The binder covers a patch of β-strands, with neighbouring helices and loops, on an N-acetyltransferase domain-containing protein from Streptococcus.

Target sequence: MYGGAGLYKFDKLSDWMVYLDRLSKDKPVEEGWTATVFLCIRQSDKRMIGICNVRHHLNSLGLLNVSGHIGYSIRPDERKKGYAKVQLRLALLEAKKLGIDKVLVTCADWNIGSERTILANGGVYEDSRLDESTGNMMKRYWINVTERNSI

Starting binder, an 83-residue minibinder: MKLRFKVTEIEELPPEDGKPSYELKATVYEEDENGEPVGDGQDFVVGVASSEEDGILHVRWEPEDEADMEIIDEAVWNTLEDN

All structures and outcomes here come from model predictions, and none is an experimental measurement. Every mutation is in the binder, whose fifth strand pairs with the target strand running through V37, L39 and I41. Each variant is compared with the parent sequence, the best design so far.

Would T8→L/G55→I be worth keeping? No, predicted binding declines sharply. L8 forms a backbone hydrogen bond to target K46. In the loop before the pairing strand, I55 gives up glycine's backbone bond with target Q43 and rests against target R42, Y83 and V86. The binder shifts, breaking the links from its S51 and E53 to target E94 and R89. This variant alone cannot assign the blame.

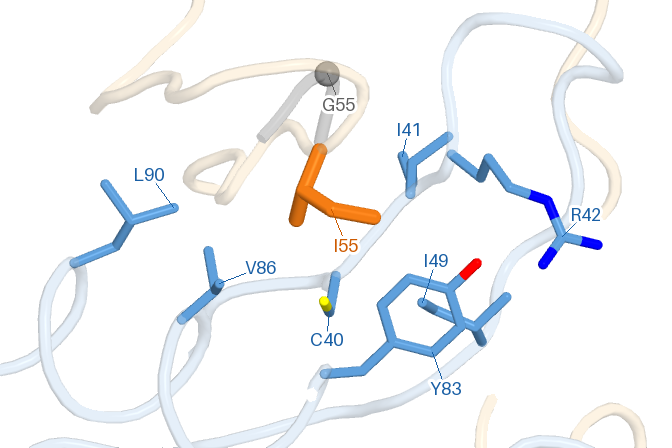
G55→I near target R42, Y83 and V86, with the old side chain gray, the new one orange and target residues blue. In every panel, a dashed line is a polar contact in that particular model; the discussion ignores those that don't recur across predictions.

Does H58→F/R60→F improve, impair or maintain binding? It likely maintains it. On the pairing strand, F58 keeps histidine's contacts with target F38, C40, Q87, L90 and A91, and also reaches C52 and E94. F60 lies against target T36 and F38, as arginine does. The two mutations could be neutral or could cancel.

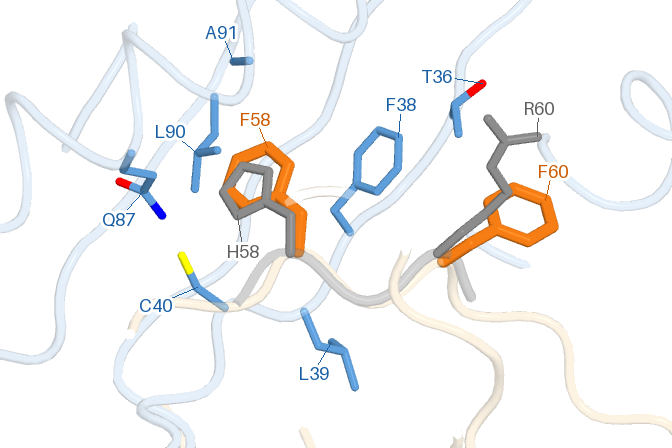
H58→F/R60→F with target T36, F38, C40 and L90.

Is the binder improved by G55→I alone? It appears not; predicted binding is much worse. The backbone bond to target Q43 again disappears, the binder moves, and its S51 and E53 lose contacts on the target helix. This mutation suffices for the damage, perhaps because the loop needs glycine's small size and backbone freedom.

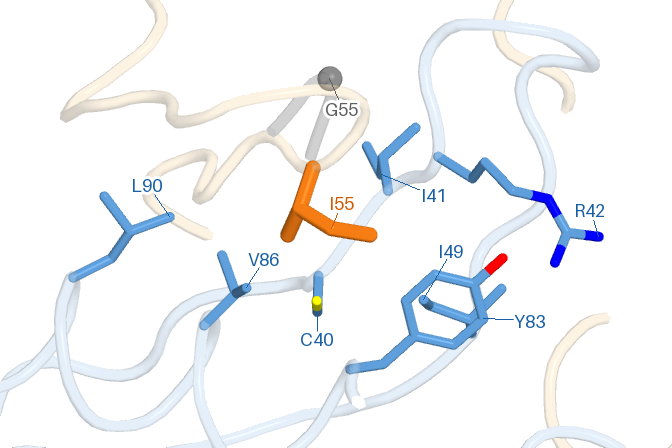
G55→I beside target R42, Y83 and V86.

If G55→V/I56→A were adopted, would it be worth keeping? No, modelled binding falls steeply. V55 touches target Y83 but lacks the bond to Q43, while A56 is too short to retain isoleucine's contacts with target R42, Y83 and V86. The binder shifts again, and either mutation could contribute.

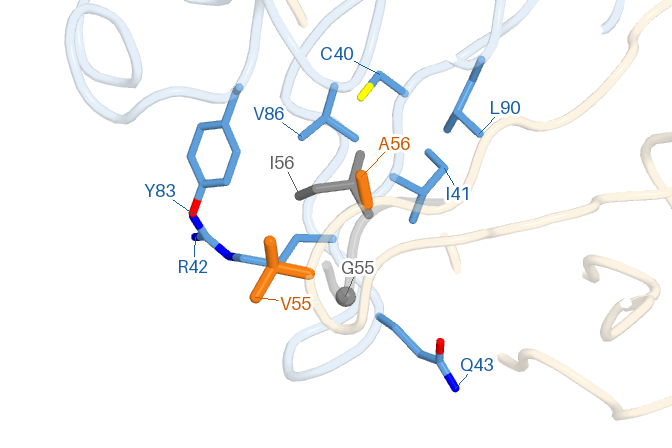
G55→V/I56→A near target R42, Q43, Y83 and V86.

What should R60→F alone do to binding? It likely impairs it. The ring meets the same target residues as arginine, T36 and F38, so the contacts do not explain the decline. Since H58→F/R60→F comes out even, H58→F may be offsetting a cost at position 60.

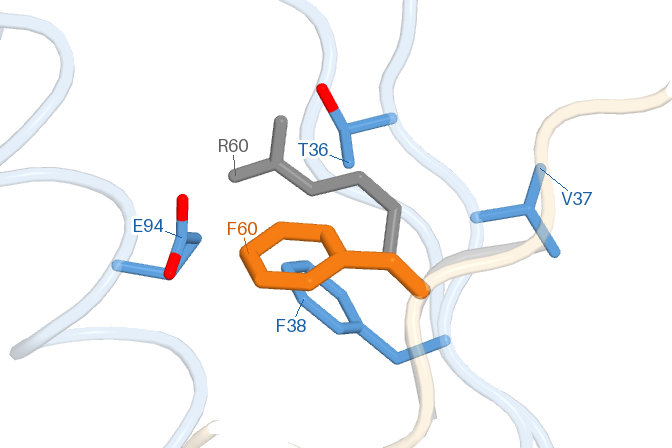
R60→F beside target T36 and F38.

Does T8→D/P63→Y make a better binder? It appears not; predicted binding worsens. D8 makes a backbone hydrogen bond to target K46, and Y63 reaches target V37 from a loop where proline has no lasting contact. The binder also shifts, which may outweigh these additions.

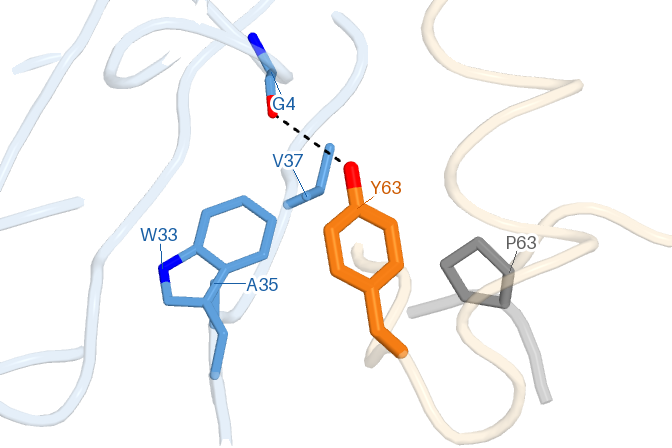
P63→Y near target W33, A35 and V37, with the old binder overlaid on the new pose.

Is E52→K/W61→T worth adopting? Not especially; predicted binding barely changes. K52 hydrogen-bonds to target Q43, which glutamate only grazes. T61 still touches target L39 but loses tryptophan's backbone bond and packing with V37. The gain may balance the loss, and the parent sequence stays.

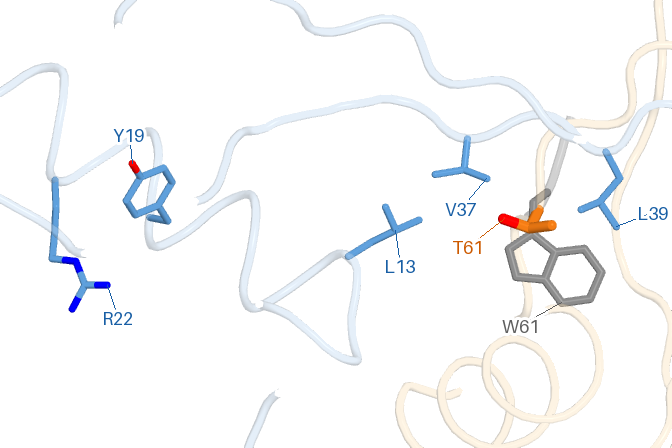
W61→T beside target V37 and L39.

Would you expect H58→F/V76→I to improve, impair or maintain binding? It likely improves it, and this variant becomes the parent sequence. F58 again extends to target C52 and E94, and a nonpolar ring plausibly suits the pocket around target F38, L90 and A91. In the binder's helix, I76 meets target L39 and M48 as valine does, with slightly more hydrophobic bulk. Earlier variants point toward F58, but neither mutation is tested alone.

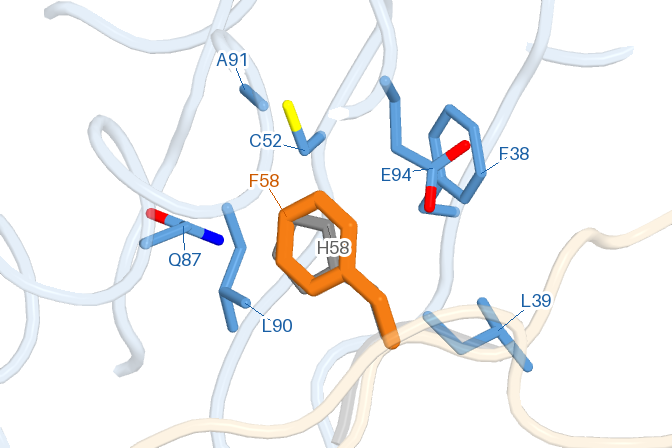
H58→F among target F38, C52, L90, A91 and E94.

Is this new parent sequence improved by G55→I? It appears not; modelled binding worsens. Here I55 keeps the backbone bond to target Q43, so losing that bond cannot be the whole explanation. Every replacement of G55 shifts the binder, separates its S51 from target E94 and costs its E53 some contact. Glycine probably lets this stretch settle against the target helix.

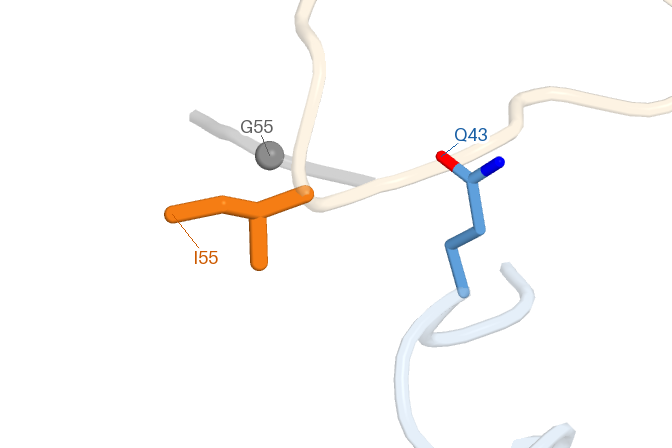
G55→I beside target Q43.

Would V59→W/I76→W be worth keeping? No, predicted binding declines greatly. W59 retains its backbone bond with target L39 and adds packing on L39 and I41. W76 leaves L39 and spreads across target M48 to I51 and S73 to R75. The binder moves, and its T79 loses a hydrogen bond to target R75. Two large rings may be more than this interface can accommodate.

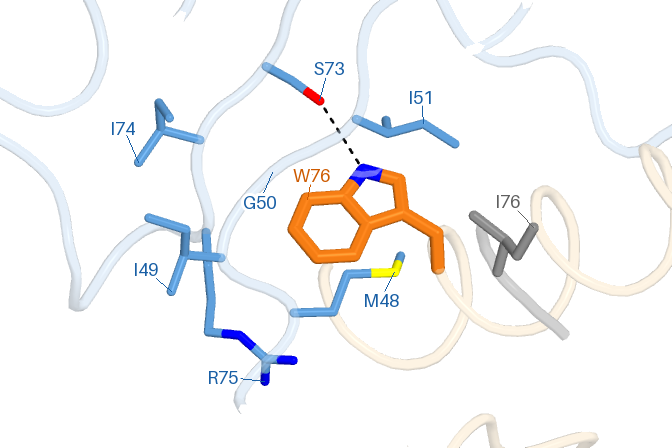
I76→W near target M48, I51, S73 and R75, with the old binder overlaid on the new pose.

Does E9→D/F58→Y improve, impair or maintain binding? It likely impairs it. Either acid at position 9 only brushes target K46. Y58 picks up target V86 but loses F38, C52, A91 and E94, suggesting that the added hydroxyl keeps the ring from seating as before.

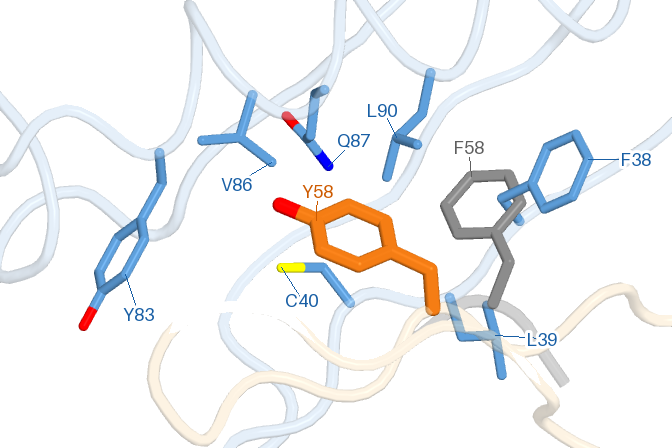
F58→Y with target F38, C40, V86, Q87 and L90.

Is the binder improved by V7→E/N83→W? It appears not; predicted binding is far worse. E7 abandons valine's contacts with target I41 and K46, putting a charge where a nonpolar group sat. At the binder's C-terminus, W83 spreads over target M48, G50, I51 and S73 to P76, while binder I76 loses target M48 and binder T79 loses its bond to target R75. Crowding and lost packing may both matter.

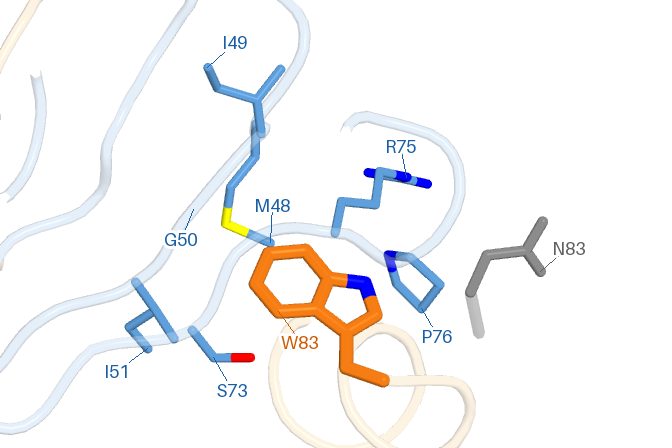
N83→W near target M48, I51, R75 and P76, with the old binder overlaid on the new pose.

If F5→I/F58→E were adopted, would binding benefit? No, it is predicted to decline. I5 keeps target M48 but no longer reaches L39. E58 retains only target F38 and L90, and a carboxylate is probably ill suited to this largely nonpolar pocket near target E94. The two effects are not separated.

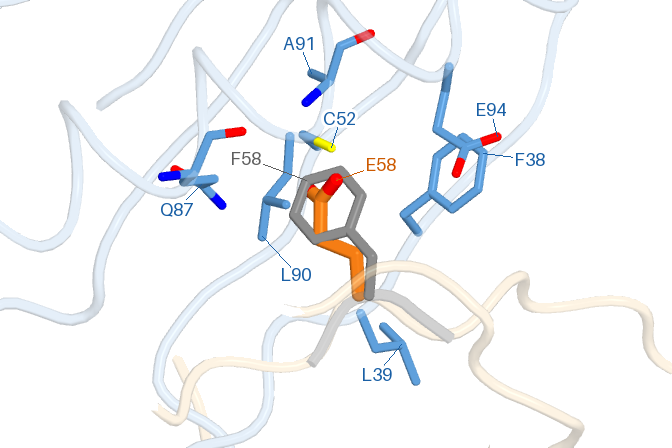
F58→E among target F38, L90, A91 and E94.

How should L24→M/L57→N affect binding? It likely impairs it. M24 touches target I41, as leucine does. N57 preserves the backbone pairing with target I41 but stops packing against Q43, and binder I56 loses target L90. Pairing alone may not be enough here, though M24 could share the cost.

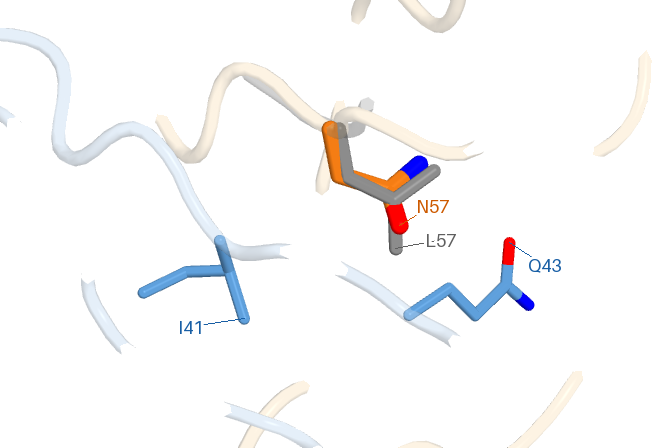
L57→N beside target I41 and Q43.

Does F58→Y alone make a better binder? It appears not; predicted binding worsens. Tyrosine hydrogen-bonds to the backbone of target Q87, yet again loses F38, C52, A91 and E94, while binder I56 loses target V86 and L90. With the hydroxyl now isolated, its new bond seems a poor trade for the lost packing.

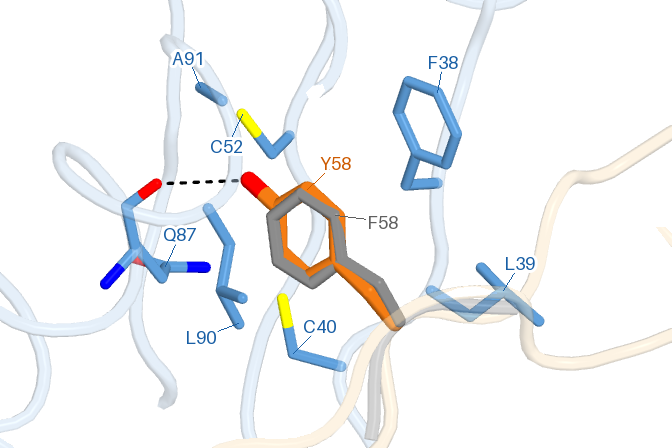
F58→Y with target F38, C40, Q87 and L90.

Would E53→F be worth keeping? Yes, predicted binding improves, and the mutation is carried forward. On the binder's fourth strand, F53 gives up glutamate's salt bridge with target R89 but still lies against V86, R89 and L90. A ring probably covers the two hydrophobic side chains and arginine's aliphatic stem better than a charged group does.

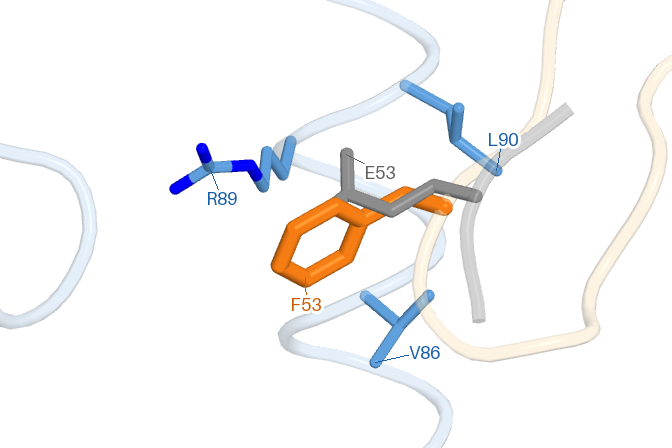
E53→F against target V86, R89 and L90.

The best design overall carries E53→F/H58→F/V76→I. It is predicted to bind far better than the starting binder, with a confidently modelled interface.

Final sequence: MKLRFKVTEIEELPPEDGKPSYELKATVYEEDENGEPVGDGQDFVVGVASSEFDGILFVRWEPEDEADMEIIDEAIWNTLEDN

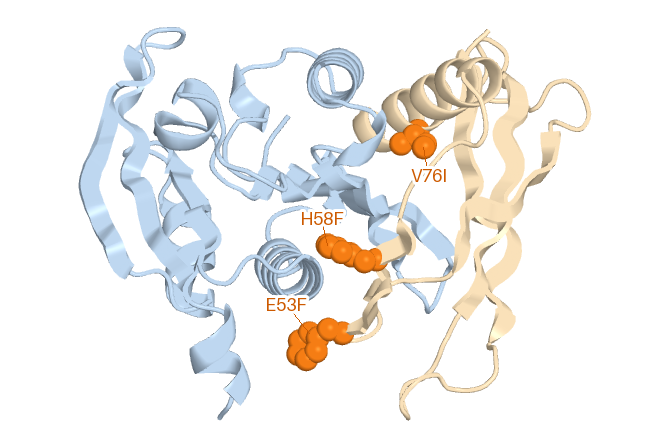
The final complex, with the target pale blue, the binder pale orange and side chains that differ from the start as orange spheres.

For this target, the predictions favor backbone pairing from binder G55, L57, V59 and W61 to target Q43, I41, L39 and V37, flanked by well-fitted nonpolar side chains. They favor phenylalanine at binder position 58, between target F38 and the helix bearing L90, and at position 53, over target V86, R89 and L90. Glycine is preferred at 55 and arginine over phenylalanine at 60. On evidence from paired mutations, they also favor keeping binder I56 and L57, V7 against target I41, and F5 and I76 against target L39 and M48.

The predictions argue against β-branched residues at binder position 55, tyrosine at 58 and, less certainly, charges at 7 or 58 and tryptophans at 59, 76 or 83. Extra contacts do not reliably help, and every variant that shifts the binder on its site is predicted to bind worse.